# Ranking antibody variants against an HMA domain-containing protein

The target, an HMA domain-containing protein: MEHIEIRIDGMSCGGCVASVTRALQAVDGVKTVSVTLDPPQARVDFDAADTDAAEIERAVEDAGYDVIR

The starting antibody Fv, with heavy (HC) and light (LC) chains each numbered sequentially: VH: EVQLVQSGAEVKKPGASVKVSCKASGYDFASRAMHWVRQAPGQGLEWIGGILPRLDFTFYRRKFQGRVTMTADTSTSTVYMELSSLRSEDTAVYYCARLSVNRVSPRSYWGQGTLVTVSS VL: DVQVTQSPSSLSASVGDRVTITCRSSQSLPRSRGRYRLSWYLHKPGKAPQLLIYETSSRASGVPDRFSGSGSGTDFTLTISSLQPEDFATYYCQQHNLFGYTFGQGTKVEIK

Folding the sequences together gives this model.
């Protein structure tokens, strides 16, 4: 079980939180998702046998938001 | 080892419903989406929809919206697909599958298929 | 919905031939991290589909080097560099996004 925290640019409303949450929950191997506006970030627990940080960040980008690094 | 084992062949009349099961083993069932794909005789592969069991979250191809219901039983690691108001064009082999593939998991997994025949 | 269309619908070829199959999407596919979510499958009657290529050009586990994929935007290609007897089958391209999957109509590769 691994954990990642992803800072997200362009997320400013409750609808954005729901959209990012659904996108992350759709990633196979993701176990828990917590998305906040303040700070604008996602906290994700996942199974490294099924996915990795790059796939999880890709899901945020596919939902239309930028990953800040 | 990942295995997906489906229920046996079905023969149905037009207007009936069919419920096909897919029992999964060898992975964390609840956290992985299960998809259903069919192939009618002489036709290509057609994606029907999927379910993420942990959230009981379903997503269906628009064509099947209103006729398909997918459910999951995490205690038995089994997904069910029910298709209602059957027509002759629903005659097909139905597969359950894990379709999400990436460089960490570079393999899809498919059930053996379930033939559903719809005839008068 | 994104549609994907394959060309040709069928072809006849001999063992050793180079075979090229194309897949065109109705919309430019989303590109994330330099990769398109476009896969290729092989399917023989009575067997489950077998994944060959994922993310445009990556070979799935156990897939021989003679299979390669390429493309971008709307245009994608599967190439079999030297056709083998076990390669006579129907080939499908498949795209997906977060909650949607679409298969092409298939390309049947038959022995000449």
């Amino acid at each position: 079980m691994e954990h990642i925290e992803i800072r997200i640019d362009g997320m400013s409303c409750g609808g954005c939180v729901a959209s990012v949450t659904r996108a992350l929950q759709a990633v196979d191997g993701v176990k828990t998702v917590s998305v906040t506006l303040d700070p604008p970030q996602a906290r994700v627990d996942f199974d490294a046998a099924d996915t990795d940080a790059a796939e999880i960040e890709r899901a945020v980008e596919d939902a239309g938001y930028d990953v800040i690094r | 080892e990942v295995q997906l084992v489906q229920s046996g062949a079905e023969v149905k009349k037009p207007g009936a419903s069919v419920k096909v099961s897919c029992k999964a083993s060898g992975y964390d069932f609840a956290s992985r989406a299960m998809h259903w794909v069919r192939q009618a005789p002489g036709q290509g592969l057609e994606w029907i929809g999927g379910i993420l069991p942990r959230l009981d979250f379903t997503f269906y191809r628009r064509k099947f919206q209103g006729r398909v219901t997918m459910t999951a039983d995490t205690s038995t690691s089994t997904v069910y697909m029910e298709l209602s108001s059957l027509r002759s064009e629903d005659t097909a082999v139905y597969y359950c599958a894990r379709l999400s593939v990436n460089r960490v998991s570079p393999r899809s997994y498919w059930g053996q298929g379930t033939l559903v025949t719809v005839s008068s | 919905d994104v549609q994907v269309t394959q060309s040709p619908s069928s072809l006849s070829a001999s063992v050793g031939d180079r075979v090229t199959i194309t897949c065109r999407s109705s919309q430019s596919l989303p590109r994330s991290r330099g990769r398109y979510r476009l896969s290729w499958y092989l399917h023989k009657p009575g067997k489950a589909p077998q994944l060959l290529i994922y993310e445009t050009s990556s070979r799935a586990s156990g897939v021989p080097d003679r299979f390669s994929g390429s493309g971008s935007g709307t245009d994608f290609t599967l190439t079999i560099s030297s056709l083998q007897p076990e390669d006579f089958a129907t080939y499908y391209c498949q795209q997906h996004n977060l909650f949607g999957y679409t298969f092409g109509q298939g390309t049947k590769v038959e022995i000449k």

Every structure and outcome here is computed rather than measured.

## 1. What does HC p.Ala33Gln do?

It is predicted to be beneficial, and this candidate becomes the current lead. In CDR-H1, Ala33 makes a backbone hydrogen bond to target Asp28. Glutamine keeps that bond and adds one to the backbone of target Ala26. The gain probably comes from its amide, which reaches a partner that a methyl group cannot bond with.

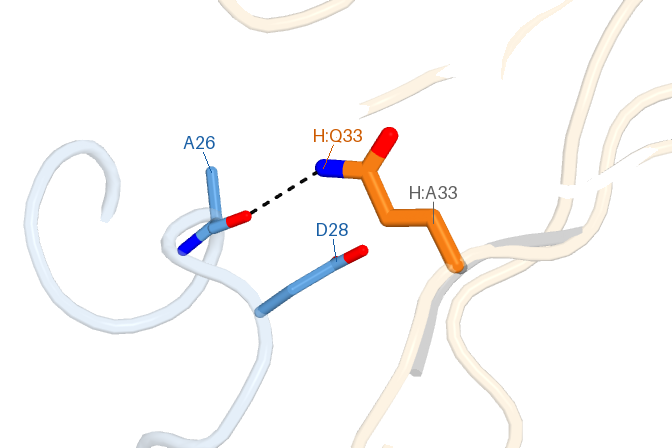
HC p.Ala33Gln, with the old side chain gray, the new one orange, and target Ala26 and Asp28 blue. Each close-up shows one of several predicted models, with close polar atoms joined by dashes; a bond that most other predictions lack is treated as absent in the text.

## 2. How does LC p.Ser32Ile + LC p.Phe99Leu fare?

The calculation disfavors it, so the lead stands. Ser32 in CDR-L1 lies against target Arg58 and hydrogen-bonds to Asp62, while Phe99 in CDR-L3 rests on target Arg22 and Ala26. Neither replacement holds a lasting contact, and LC Leu98 leaves target Ala23. Losing the hydroxyl, the ring or both could explain the result.

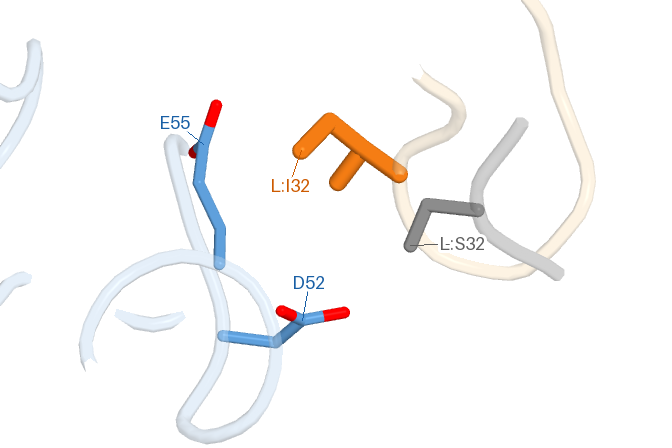
LC p.Ser32Ile with target Asp52 and Glu55, the old binder overlaid on the new pose.

## 3. What follows from HC p.Ser31Lys?

The mutation is predicted to destabilize the complex and is dropped. This CDR-H1 position keeps its backbone bond to target Gly29, and lysine trades packing against target Lys31 for salt bridges to Asp47 and Asp50. However, HC Asp28 loses its bridge to target Lys31. The new charge pairs apparently do not repay the disturbance.

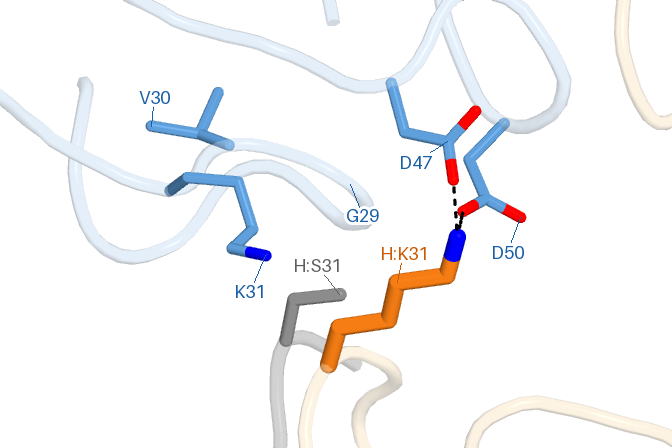
HC p.Ser31Lys with target Gly29, Lys31, Asp47 and Asp50.

## 4. How does HC p.Val104Ile compare?

It is predicted to be neutral, and valine stays. Both side chains at this CDR-H3 position cover the target loop from Asp50 to Asp52, so the extra carbon finds no new partner.

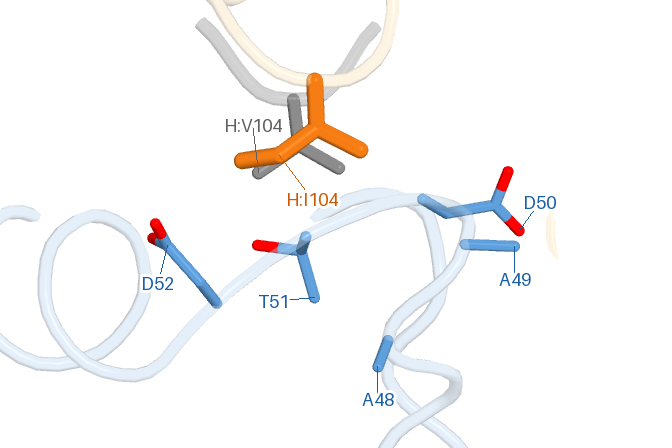
HC p.Val104Ile beside target Ala48 through Asp52.

## 5. What happens with LC p.Arg33Gly?

The calculation shows no clear preference, leaving the lead unchanged. Arg33 in CDR-L1 forms salt bridges with Glu57 and Glu61 of the target, whereas glycine offers a backbone hydrogen bond to Glu61. The bridges may be worth little, as is common where water competes for charged groups.

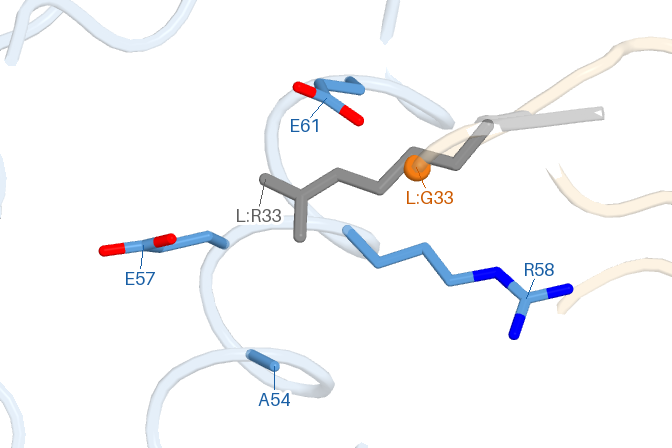
LC p.Arg33Gly with target Glu57, Arg58 and Glu61.

## 6. What is the effect of HC p.Leu55Val + HC p.Ser105Arg?

The pair is predicted to stabilize the complex, and both mutations carry forward. In CDR-H3, Ser105 only grazes target Asp50, while arginine lies against it and forms salt bridges with both Asp28 and Asp50. HC Arg98 also gains a bridge to target Asp28. In CDR-H2, the shorter Val55 loses most of leucine's contact with target Gln25. Positive charge near the acidic loops is a plausible cause, though neither mutation is tested alone.

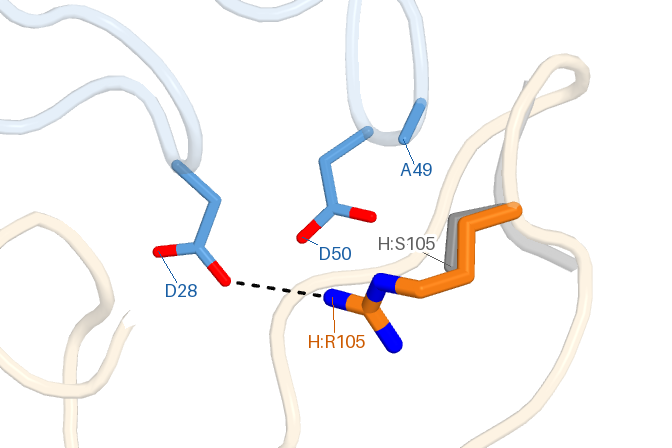
HC p.Ser105Arg with target Asp28, Ala49 and Asp50.

## 7. Where does HC p.Ser31Met + HC p.Arg103Thr rank?

This candidate is predicted to be strongly deleterious and is set aside. Met31 preserves serine's contacts and adds packing against target Gly29. In CDR-H3, Thr103 touches target Asp50 but gives up arginine's salt bridge to Asp52, and nearby HC Ser100 and Asn102 lose packing. New bridges elsewhere seem not to compensate, but the cost cannot be assigned to either mutation.

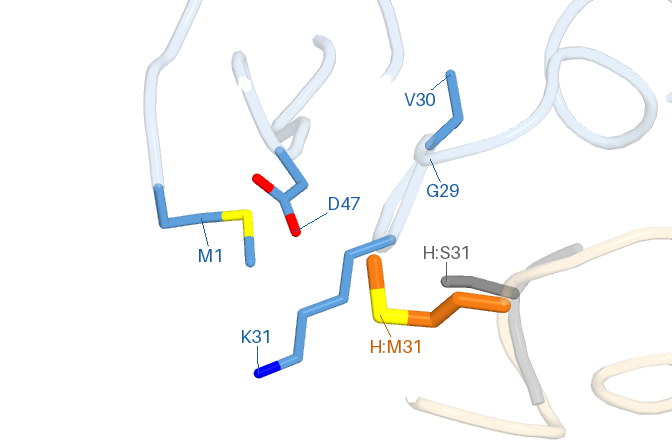
HC p.Ser31Met with target Gly29, Val30, Lys31 and Asp47.

## 8. What does HC p.Gln33His + LC p.Arg37Lys do?

It is disfavored by the calculation, and the lead is retained. HC His33 gains a hydrogen bond to target Asp28 but merely rests on Ala26, whose backbone glutamine bonds to. In CDR-L1, Lys37 keeps the salt bridge to target Asp62 while shedding arginine's packing and like-charge approach to Arg58. The lost bond, the lost packing or both may matter.

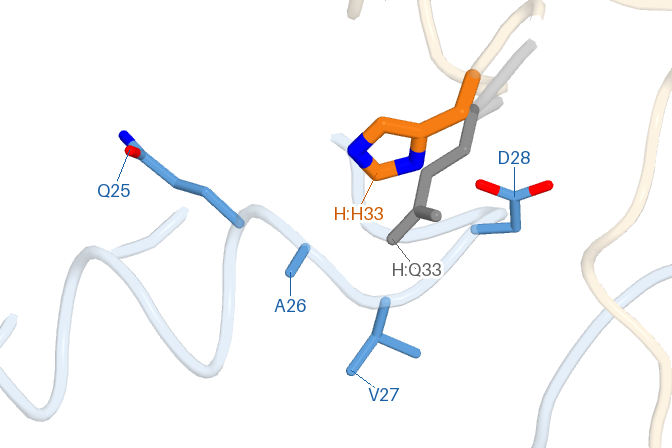
HC p.Gln33His beside target Gln25 through Asp28.

## 9. How does HC p.Asn102Thr fare?

The predicted effect is neutral, so asparagine remains. Threonine in CDR-H3 still lies against target Glu55 but lacks the hydrogen bond to the Asp50 backbone. A new salt bridge from LC Arg37 to target Glu55 may offset that loss.

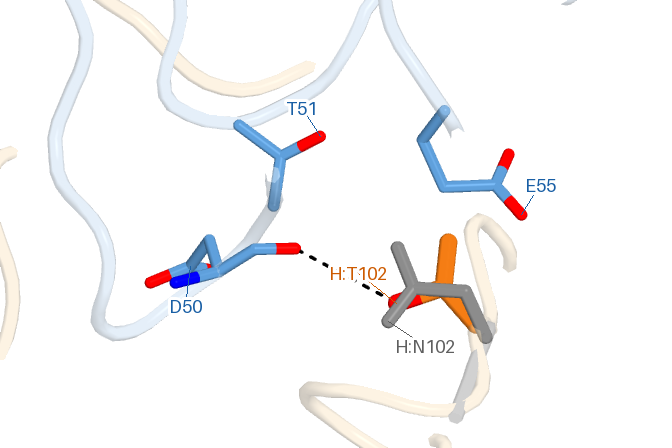
HC p.Asn102Thr with target Asp50, Thr51 and Glu55.

## 10. What follows from HC p.Asn102Ser + LC p.Phe99Pro?

The calculation heavily disfavors the pair, and neither is kept. Serine, like threonine, holds target Glu55 and loses the bond to Asp50. Proline gives up the ring's contacts with target Arg22 and Ala26, and LC Leu98 again leaves target Ala23. Since candidate 9 tolerates losing the same hydrogen bond, proline is the likelier cause, although it is not tested alone.

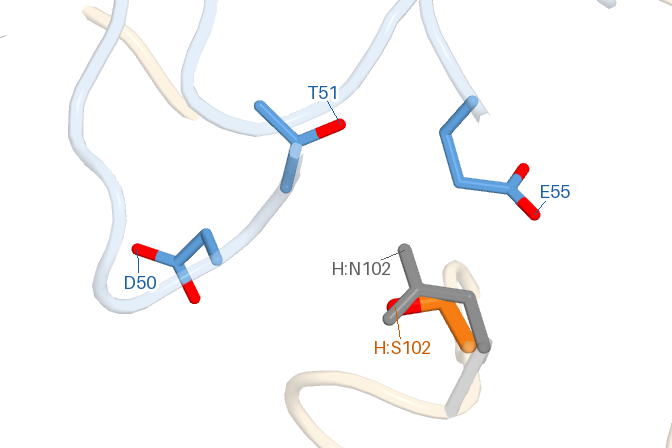
HC p.Asn102Ser with target Asp50, Thr51 and Glu55.

## 11. What happens with HC p.Arg32Phe?

The calculation favors it, making this the current lead. Arg32 in CDR-H1 forms salt bridges with target Asp47 and Asp50 but sits near the positive Lys31. Phenylalanine keeps the packing against target Asp28 and Asp50, and HC Ser31 gains a hydrogen bond to target Lys31. Relief of repulsion and a better local fit may outweigh the lost bridges, including those of HC Arg98.

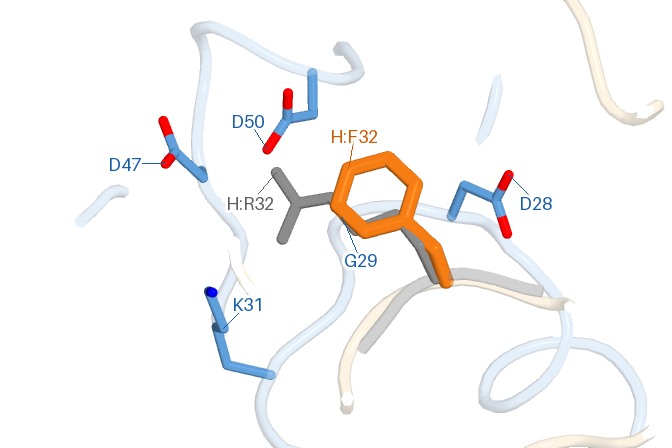
HC p.Arg32Phe with target Asp28, Lys31, Asp47 and Asp50.

## 12. How does LC p.Arg33Gly + LC p.Glu55Asp compare?

Together they are predicted to be beneficial, and both join the lead. Gly33 again swaps salt bridges for a backbone bond to target Glu61. In CDR-L2, the shorter Asp55 pairs with target Arg58 and sits near target Glu55, just as glutamate does. Glycine alone is neutral on an earlier lead, which hints at a role for aspartate or the combination, but the contacts do not explain the gain.

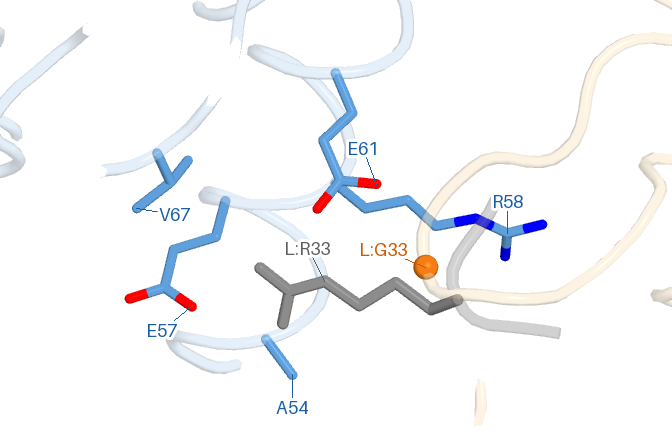
LC p.Arg33Gly with target Ala54, Glu57, Arg58 and Glu61.

## 13. What is the effect of HC p.Phe57Tyr?

Predicted stability is about the same, and phenylalanine stays. Either ring in CDR-H2 rests on target Arg22, and the added hydroxyl makes no new contact.

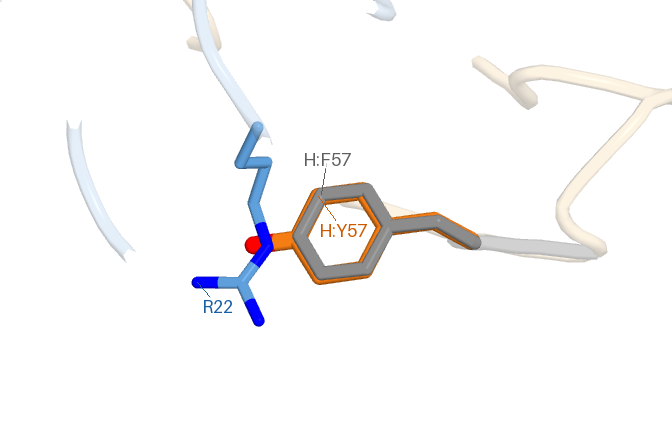
HC p.Phe57Tyr beside target Arg22.

## 14. Where does HC p.Arg54His rank?

It is predicted to be neutral and is not adopted. Arg54 in CDR-H2 lies near the like charge of target Lys31, whereas histidine leans on target Gln25 and bonds to its backbone. This looks helpful, but HC Val104 loses contact with target Ala49, and the changes may cancel.

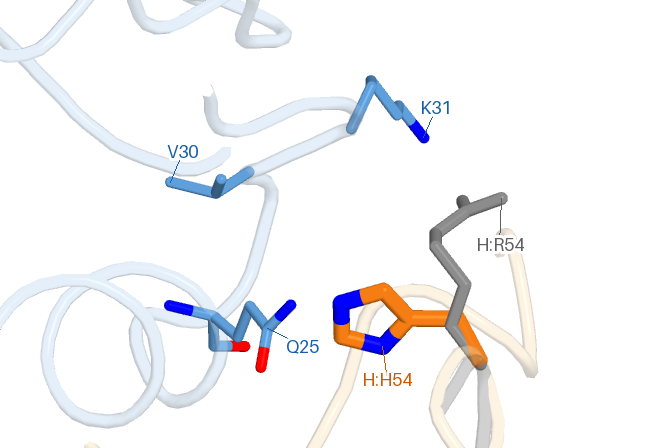
HC p.Arg54His with target Gln25, Val30 and Lys31.

## 15. What does HC p.Asp28Ser + HC p.Arg105Tyr do?

This pair is predicted to destabilize the complex, so the lead holds. HC Asp28, in CDR-H1, pairs with target Lys31, and HC Arg105 with target Asp50. Their uncharged replacements only brush the surface, and neighboring CDR-H3 contacts lapse. At least one of these charge pairs probably matters.

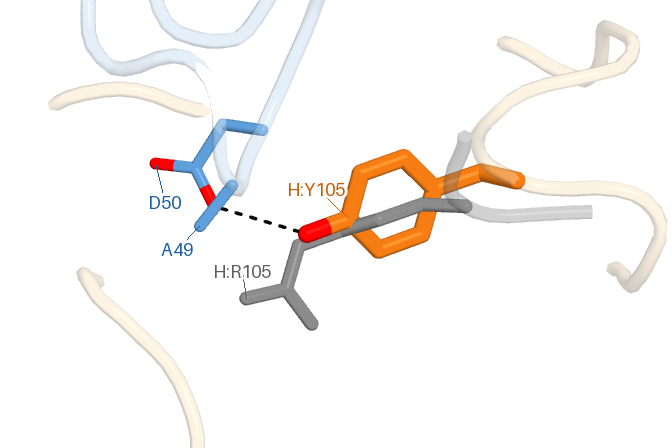
HC p.Arg105Tyr with target Ala49 and Asp50.

## 16. How does HC p.Asp28Val + LC p.Asp55Gln fare?

It is predicted to be deleterious and is not carried forward. HC Val28 scarcely reaches target Lys31 and cannot form aspartate's salt bridge. LC Gln55 replaces a like-charge approach to target Glu55 with a hydrogen bond but loses the bridge to Arg58. Either missing acid could account for the decline.

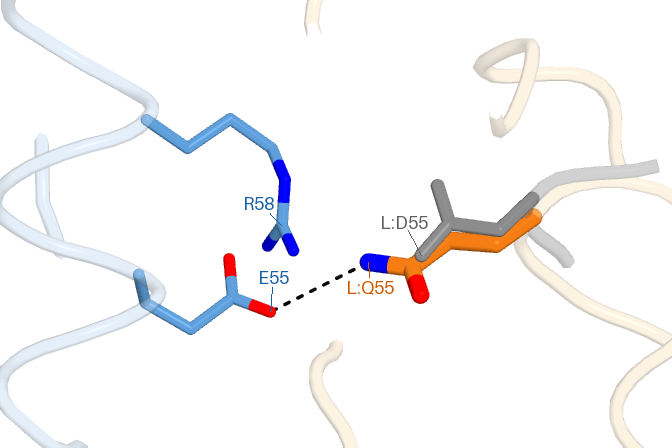
LC p.Asp55Gln with target Glu55 and Arg58.

## Which candidate ranks highest?

Candidate 12 does, and the calculation favors it over the start by a large margin. It carries HC p.Arg32Phe + HC p.Ala33Gln + HC p.Leu55Val + HC p.Ser105Arg + LC p.Arg33Gly + LC p.Glu55Asp, and its interface is predicted with confidence.

Its sequence: VH: EVQLVQSGAEVKKPGASVKVSCKASGYDFASFQMHWVRQAPGQGLEWIGGILPRVDFTFYRRKFQGRVTMTADTSTSTVYMELSSLRSEDTAVYYCARLSVNRVRPRSYWGQGTLVTVSS VL: DVQVTQSPSSLSASVGDRVTITCRSSQSLPRSGGRYRLSWYLHKPGKAPQLLIYDTSSRASGVPDRFSGSGSGTDFTLTISSLQPEDFATYYCQQHNLFGYTFGQGTKVEIK

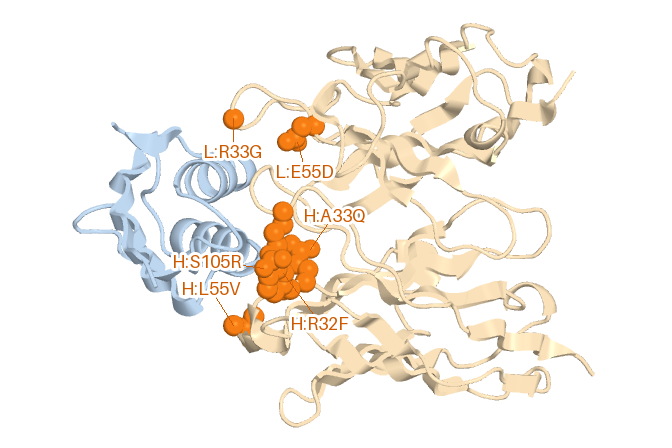
The whole final complex, with the target pale blue, the binder pale orange and side chains that differ from the start as orange spheres.

## What does this target want from a binder?

Around target Ala26 to Lys31, the predictions favor a hydrogen-bonding glutamine at HC 33, an uncharged aromatic ring at HC 32, and serine over lysine at HC 31. Single mutations support each choice.

Paired mutations give less certain guidance. They favor arginines at HC 103 and 105 facing target Asp52 and Asp50, and acids at HC 28 and LC 55 facing target Lys31 and Arg58. On the helices, they favor the LC Phe99 ring against target Arg22 and Ala26, with the small polar LC Ser32 and the positive LC Arg37 beside target Arg58 and Asp62. HC 54, 57, 102 and 104 and LC 33 tolerate the single replacements tried.

The predictions argue against stripping out that ring or those charge pairs, and against long positive side chains at HC 31 or 32, near target Lys31, even when they form salt bridges of their own.